Researcher: Which surface of the target does the binder cover?

Modeller: The target is an immunity repressor protein from Bacillales, possibly a single domain of it. The binder, an 86-residue minibinder with three helices, covers a largely hydrophobic helical face near the target's C-terminus and a patch of aromatic and basic side chains near its N-terminus. The structures and the changes in binding are computed for each variant, not measured.

Researcher: Here is the target sequence: MLAQRLRFTRKAKKLTQEELAKIVNTTKGTISNYENGHSTPSNEMLSLLADALDTTTDYLLGRTDNPSSTSKTRLPELSEKDERDIAKRLKKFKEEIEKSDGLAFSGEPLSEEARESLIESIEHIFRMTQRINKKYTPKKYSKDE

And this is the starting binder: GPPLSPEERKRIILSNIKIIAKIMDEQVELGRKRNPEAYKAVVDLAIETLASMIEELVALSDDDDDDEETEEEREAFELLERFRRR

Predicted structure:
Amino acid sequence: MLAQRLRFTRKAKKLTQEELAKIVNTTKGTISNYENGHSTPSNEMLSLLADALDTTTDYLLGRTDNPSSTSKTRLPELSEKDERDIAKRLKKFKEEIEKSDGLAFSGEPLSEEARESLIESIEHIFRMTQRINKKYTPKKYSKDE
Amino acid sequence: GPPLSPEERKRIILSNIKIIAKIMDEQVELGRKRNPEAYKAVVDLAIETLASMIEELVALSDDDDDDEETEEEREAFELLERFRRR
């Protein structure tokens, strides 16, 4: 978790391991060991890394999934109707993948692992967008919702 | 079946990132039409989702020397930046 997130945030900032090491006053080898999971930064080093990468220690430690800030928005639970609607959307999407043999989405056949990962991501999106839509009324329907 | 090479895995993850980015473009537009808070929430969801997928992509890089960005990584970060700029 930490190793992958450290590498992601470093690359997002367009920094080499050497450049990051210089910023936090350590060696390239030390950064490499953190990113490969061979060692774990101390709390002090973790704070220096978070500052250098313009992120938070919570993100690097896996306490949040948002790389730039903590999310504090509470979203409503899904109703039984919502769950049925999401299941229908997901089933249609799964059927489209099966009909196209995956080629329409990627131009290459999808492995079982890739297909499963894609479906999981889409399910998460459908669930979260439905929850967002429940929380925020359309500007034309504010009183009828 | 046989395990995929790291290059094959990177291509597949990038392909999934592109599909998700396209879906998120549609969801962001729907959120924008709904209200400003929905727009921001959907943009944050897009960033979170794409960041997680890119974490997986960059984990496949074995950068022992200078960290050169692969073509897959460049394309993926460019897609993420489109949402961050909103």

Each trial edits the reference, meaning the best design so far, and is compared with it. What happens with p.Glu55Leu and p.Arg84Ala together?

Modeller: The pair is predicted to be tolerated, and the reference stays. In helix 2, Glu55 forms a salt bridge with target Arg5, hydrogen-bonds to Tyr59 and touches Phe8. Leucine gives up the polar bonds and rests against target Gln4, Arg5 and Phe8, so packing may compensate. Arg84, in helix 3, only grazes target Pro67, and alanine loses that touch.

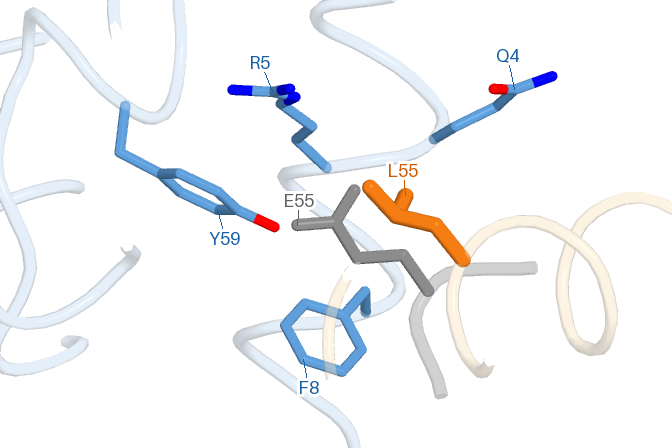
The p.Glu55Leu edit beside target Gln4, Arg5, Phe8 and Tyr59, with the old side chain gray, the new one orange and target residues blue. In every panel, a dashed line is a polar contact in that particular model; the text follows the consensus of the predictions, so the two can differ.

Researcher: What about p.Phe77Leu in helix 3?

Modeller: It is predicted to be tolerated too, without replacing the reference. Leucine covers target Phe8, Lys11 and Ala12 just as phenylalanine does, although binder Val58 loses touch with Phe8. A sizeable hydrophobic side chain seems sufficient here, aromatic or not.

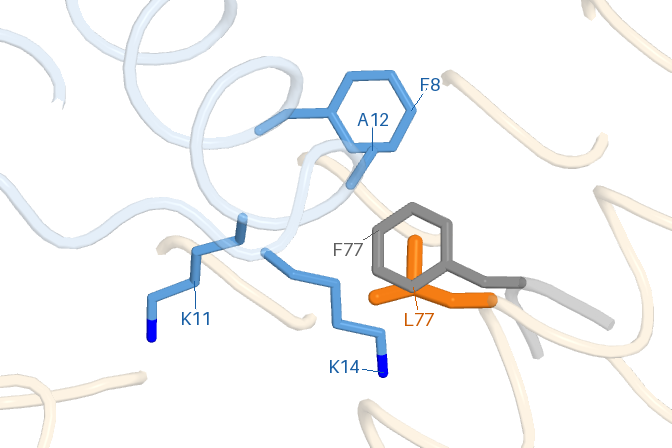
The p.Phe77Leu edit with target Phe8, Lys11, Ala12 and Lys14.

Researcher: And p.Ala51Gln in helix 2?

Modeller: The prediction is neutral, so we keep the reference. Alanine lies against target Phe8, and the longer glutamine holds that contact while reaching Pro67. There is apparently room for a larger polar residue, but no clear reward.

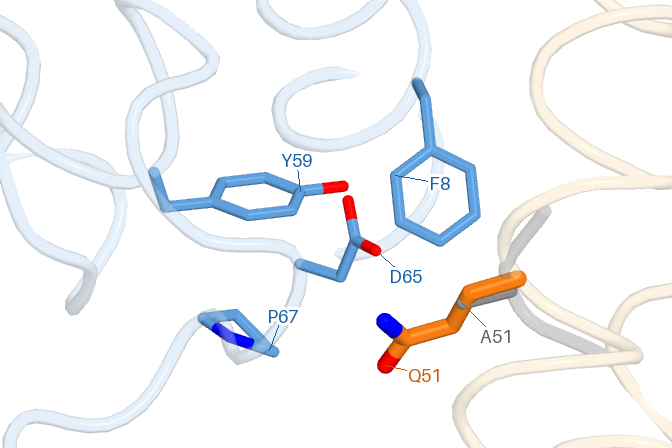
The p.Ala51Gln edit with target Phe8, Tyr59, Asp65 and Pro67.

Researcher: How does p.Asn16Val fare in helix 1?

Modeller: Valine is predicted to be tolerated, leaving the reference in place. Asn16 hydrogen-bonds to the backbone of target Ala114 and leans on Leu118. Valine retains only the Leu118 contact, which suggests that the hydrogen bond is dispensable when a hydrophobic group takes its place.

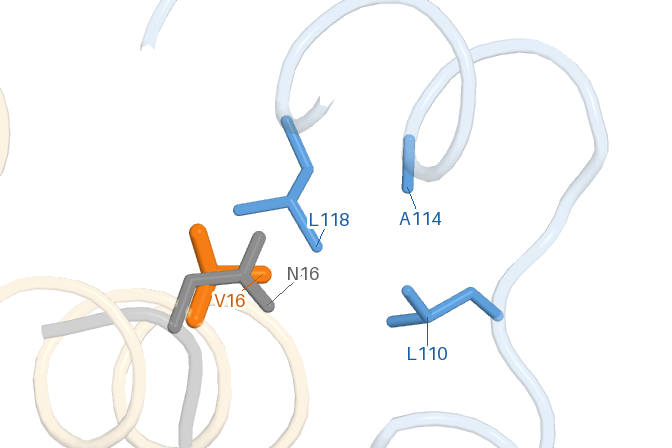
The p.Asn16Val edit with target Leu110, Ala114 and Leu118.

Researcher: What does p.Asp67Glu do in the acidic loop after helix 2?

Modeller: It is predicted to be neutral and is not carried forward. Aspartate only brushes target Arg10, while the longer glutamate meets Thr16 and forms a salt bridge with Lys28. Binder Asp66 pairs with target Lys11 but also approaches the like-charged Glu35, so gains and costs may cancel.

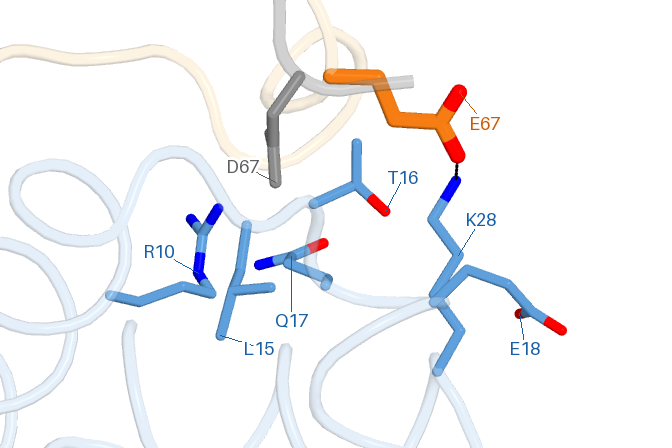
The p.Asp67Glu edit with target Arg10, Thr16, Gln17 and Lys28.

Researcher: Back in helix 1, what about p.Ser15Leu?

Modeller: This edit is predicted to be tolerated, with no change of reference. Serine skims target Phe105 and Ser106, whereas leucine settles against Glu108. A charged neighbour probably offers leucine little hydrophobic burial.

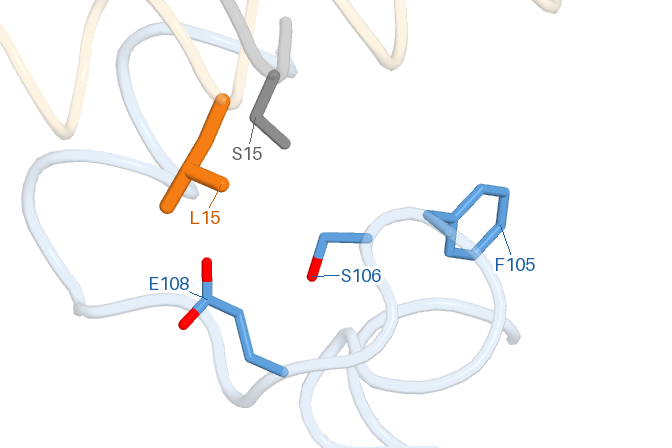
The p.Ser15Leu edit with target Phe105, Ser106 and Glu108.

Researcher: And p.Asn35Phe combined with p.Glu73Arg?

Modeller: That combination is predicted to be severely damaging, and it is dropped. Asn35, in the loop after helix 1, lightly touches target Tyr136 and Thr137, while phenylalanine lies against Pro138. In helix 3, Glu73 has a salt bridge to target Lys11, but arginine finds no lasting partner. Binder Arg34 and Val42 also let go of target Asn133 and Ile132, respectively. Placing a positive charge near a lysine is a plausible cause, though the two edits cannot be separated.

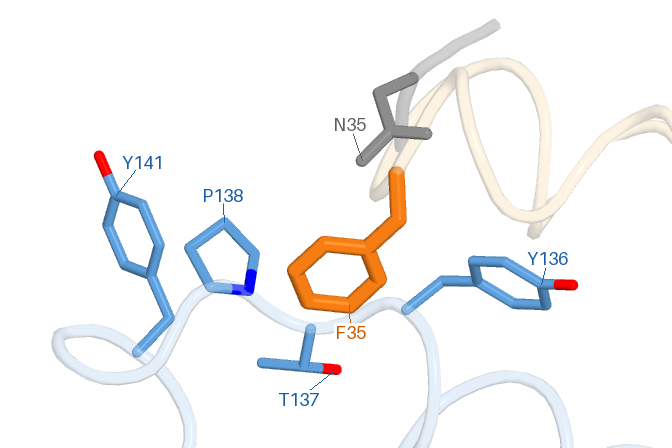
The p.Asn35Phe edit with target Tyr136, Thr137, Pro138 and Tyr141, the old binder superimposed on the new pose.

Researcher: What comes of p.Asp63Tyr in the acidic loop?

Modeller: Tyrosine is predicted to be tolerated, and the reference stands. Aspartate hardly reaches target Arg7 and Gln17. The new residue hydrogen-bonds to both through its backbone and lies against target Arg7 and Asn36. Binder Ser61 loses its own backbone bond to Arg7, so this looks like an exchange of contacts.

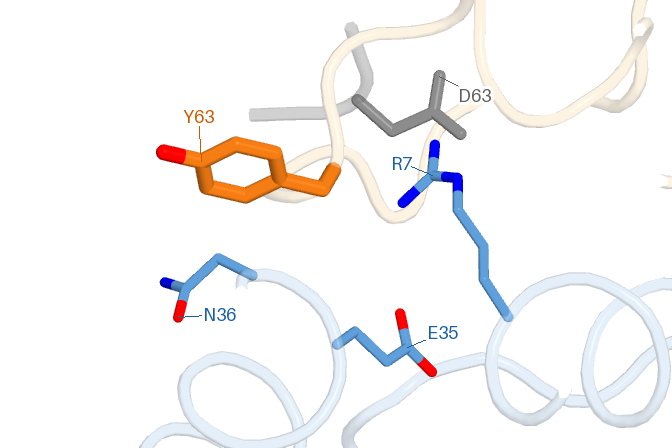
The p.Asp63Tyr edit with target Arg7, Glu35 and Asn36, the old binder superimposed on the new pose.

Researcher: How about p.Val58Pro in helix 2?

Modeller: The edit is predicted to be damaging and is set aside. Valine nestles among target Arg7, Phe8 and Lys11, and proline holds none of them. Binder Ala59 leaves target Gln4, and binder Glu69 loses its salt bridge to target Lys14. Proline lacks the backbone NH that a helix needs, so local distortion could explain the wider losses.

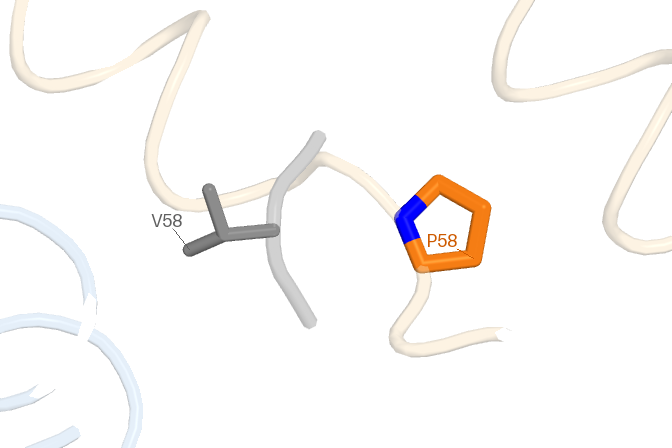
The p.Val58Pro edit, with the old binder superimposed on the new pose and no target residue near enough to draw.

Researcher: What about p.Asp62Ala, at the start of the acidic loop?

Modeller: It is predicted to be advantageous and becomes the new reference. Aspartate makes only glancing contact with target Arg7. Alanine fits against Arg7 and Asn36, and binder Ser61 gains a further hydrogen bond to Arg7. A small uncharged side chain may let the loop sit closer, even beside a positive residue.

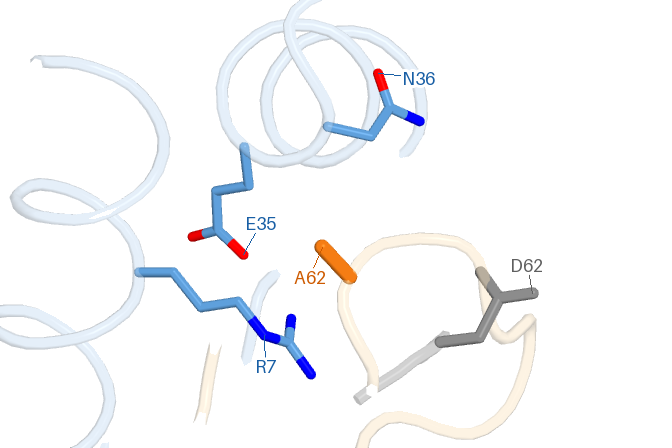
The p.Asp62Ala edit with target Arg7, Glu35 and Asn36, the old binder superimposed on the new pose.

Researcher: With Ala62 in place, what does p.Arg9Phe do?

Modeller: Phenylalanine is predicted to be damaging, so arginine stays. From helix 1, Arg9 forms a salt bridge with target Glu113. The aromatic ring cannot replace that charge pairing and finds no stable contact of its own, which probably accounts for the loss.

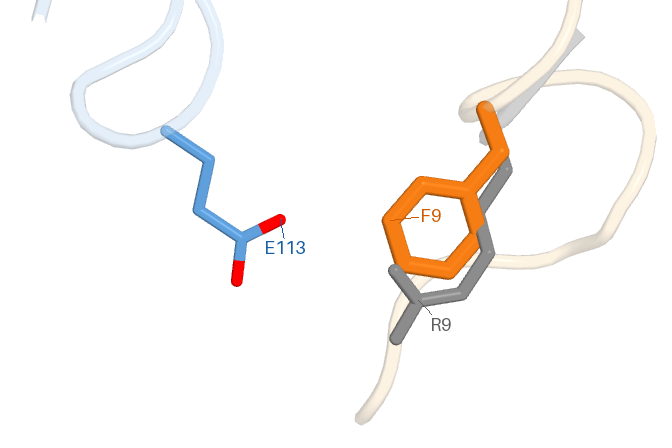
The p.Arg9Phe edit with target Glu113.

Researcher: And p.Glu55Thr?

Modeller: This one is predicted to be advantageous, and it joins Ala62 in the reference. Threonine gives up glutamate's bonds to target Arg5 and Tyr59, keeps Phe8 and adds Gln4. Leucine also reaches Gln4 and Phe8, yet brings no gain in its paired trial. Threonine's compact shape may suit the site, but the contacts alone do not explain the difference.

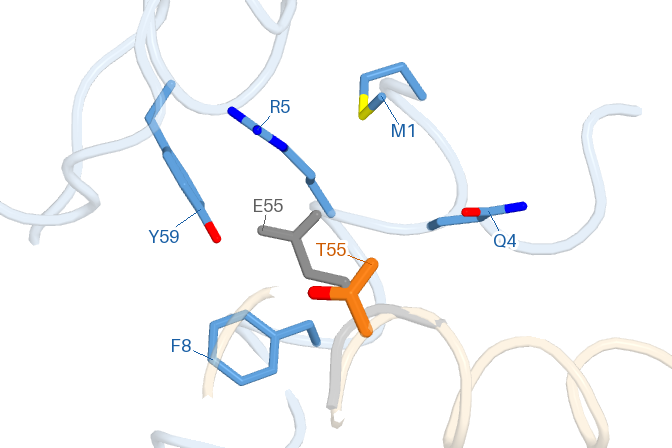
The p.Glu55Thr edit with target Met1, Gln4, Arg5, Phe8 and Tyr59.

Researcher: What happens with p.Ser52Glu, also in helix 2?

Modeller: The added charge is predicted to be tolerated and is not adopted. Neither serine nor glutamate engages the target consistently, so the position seems to matter little to the interface.

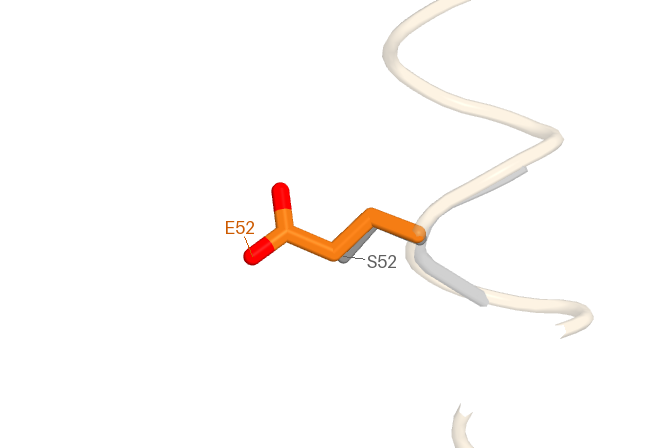
The p.Ser52Glu edit, with no target residue near enough to draw.

Researcher: How do p.Gln27Arg and p.Phe77Val fare together?

Modeller: They are predicted to be strongly damaging, and neither is kept. Gln27, in helix 1, rests on target Thr129, whereas arginine merely grazes Phe126. Val77 loses phenylalanine's hold on target Phe8, Lys11 and Ala12, and binder Thr55 slips off Phe8 as well. Valine may be too short to span a patch that leucine still covers, but the arginine could share the blame.

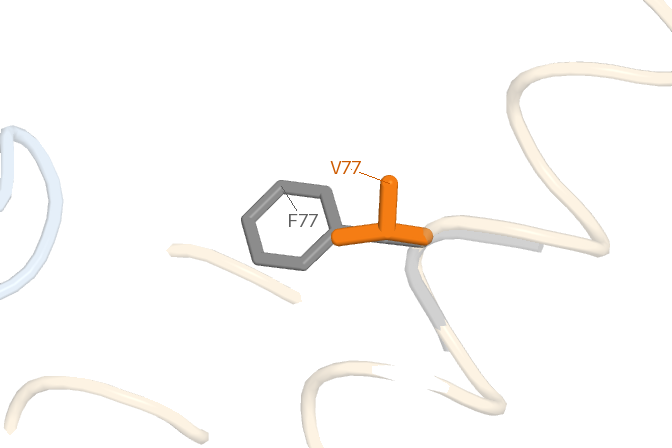
The p.Phe77Val edit, with the old binder superimposed on the new pose and no target residue near enough to draw.

Researcher: What about p.Ala51Ser?

Modeller: Serine is predicted to be neutral, and the reference is unchanged. It touches target Phe8 as alanine does. Together with the glutamine result, this suggests a position that readily accepts polar groups.

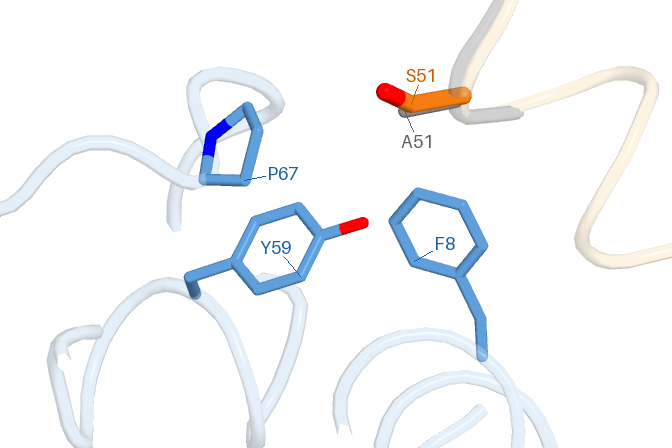
The p.Ala51Ser edit with target Phe8, Tyr59 and Pro67.

Researcher: And p.Ile12Asp with p.Asn35Gly?

Modeller: Together they are predicted to be advantageous, and both enter the reference. In helix 1, Ile12 touches target Ala114. Aspartate keeps that contact and adds a hydrogen bond to Ser111, which binder Leu4 now meets too. Asn35, which in the outgoing reference hydrogen-bonds to the backbone of target Tyr136, becomes a glycine with no persistent contact. The aspartate may anchor helix 1, or the glycine may relax its loop, but neither can be credited alone.

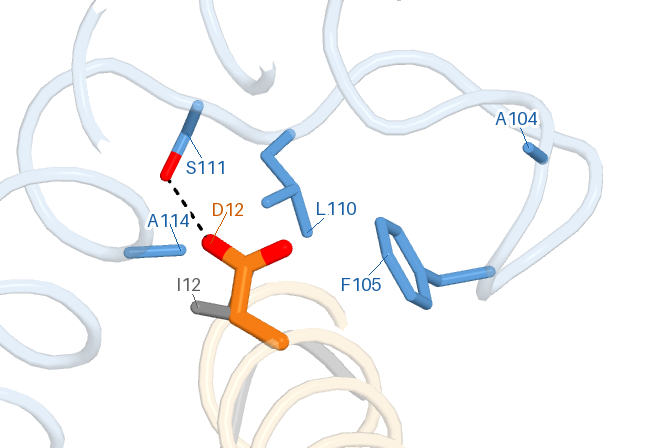
The p.Ile12Asp edit with target Phe105, Leu110, Ser111 and Ala114.

Researcher: What does the binder's p.Asp65Glu change?

Modeller: It is predicted to be tolerated, so the reference holds. This loop aspartate has just a fleeting contact with target Lys28, and glutamate has no regular partner. With the charge preserved and so little contact at stake, the extra length probably matters little.

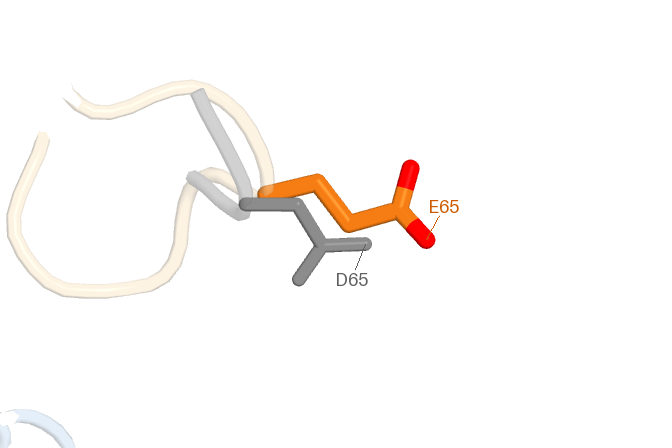
The p.Asp65Glu edit, with no target residue near enough to draw.

Researcher: And p.Gln27Glu?

Modeller: Glutamate is predicted to be tolerated, without displacing the reference. It preserves glutamine's contact with target Thr129 and adds a salt bridge to Arg89. The cost of stripping water from the charges may offset that attraction.

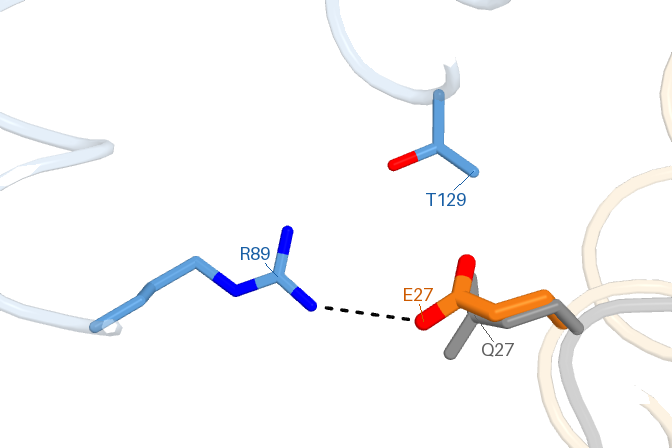
The p.Gln27Glu edit with target Arg89 and Thr129.

Researcher: Which design comes out best overall?

Modeller: The one carrying p.Ile12Asp, p.Asn35Gly, p.Glu55Thr and p.Asp62Ala. It is predicted to bind far better than the start, with a confidently modelled interface. Its sequence is: GPPLSPEERKRDILSNIKIIAKIMDEQVELGRKRGPEAYKAVVDLAIETLASMITELVALSADDDDDEETEEEREAFELLERFRRR

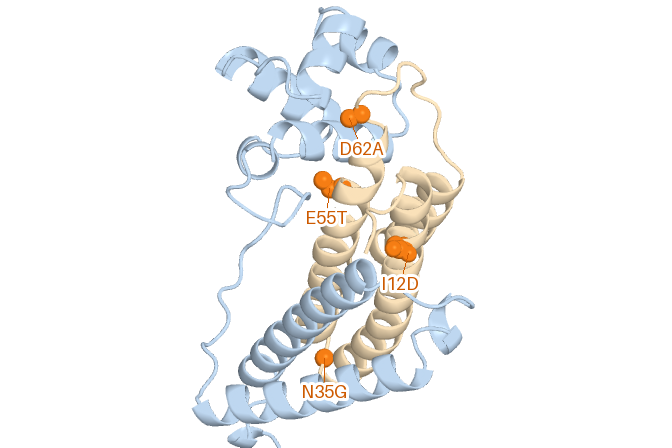
The whole final complex, with the target pale blue, the binder pale orange and side chains that differ from the start as orange spheres.

Researcher: So what does this target want from a binder?

Modeller: The predictions favor hydrophobic cover on both patches. Binder Ile19, Ile20, Ile23, Met24, Ala41, Val42 and Leu45 line the face formed by target Phe105, Leu118, Ile122, Ile125, Met128 and Ile132, though no trial varies them. Around target Phe8, the predictions favor an intact helix with valine at binder position 58, a compact threonine at 55, and phenylalanine or leucine at 77.

At the edges, they favor binder Arg9 opposite target Glu113 and a small uncharged residue at binder position 62 beside target Arg7. Binder Asp12 and Gly35 are supported as a pair, and binder Glu73 seems worth keeping opposite target Lys11.

They argue against proline at binder position 58, phenylalanine at 9, and the combinations of Phe35 with Arg73 and Arg27 with Val77. Extra salt bridges alone bring no clear predicted gain, so the favored approach is to preserve the hydrophobic contacts and fit the residues around them closely to the target.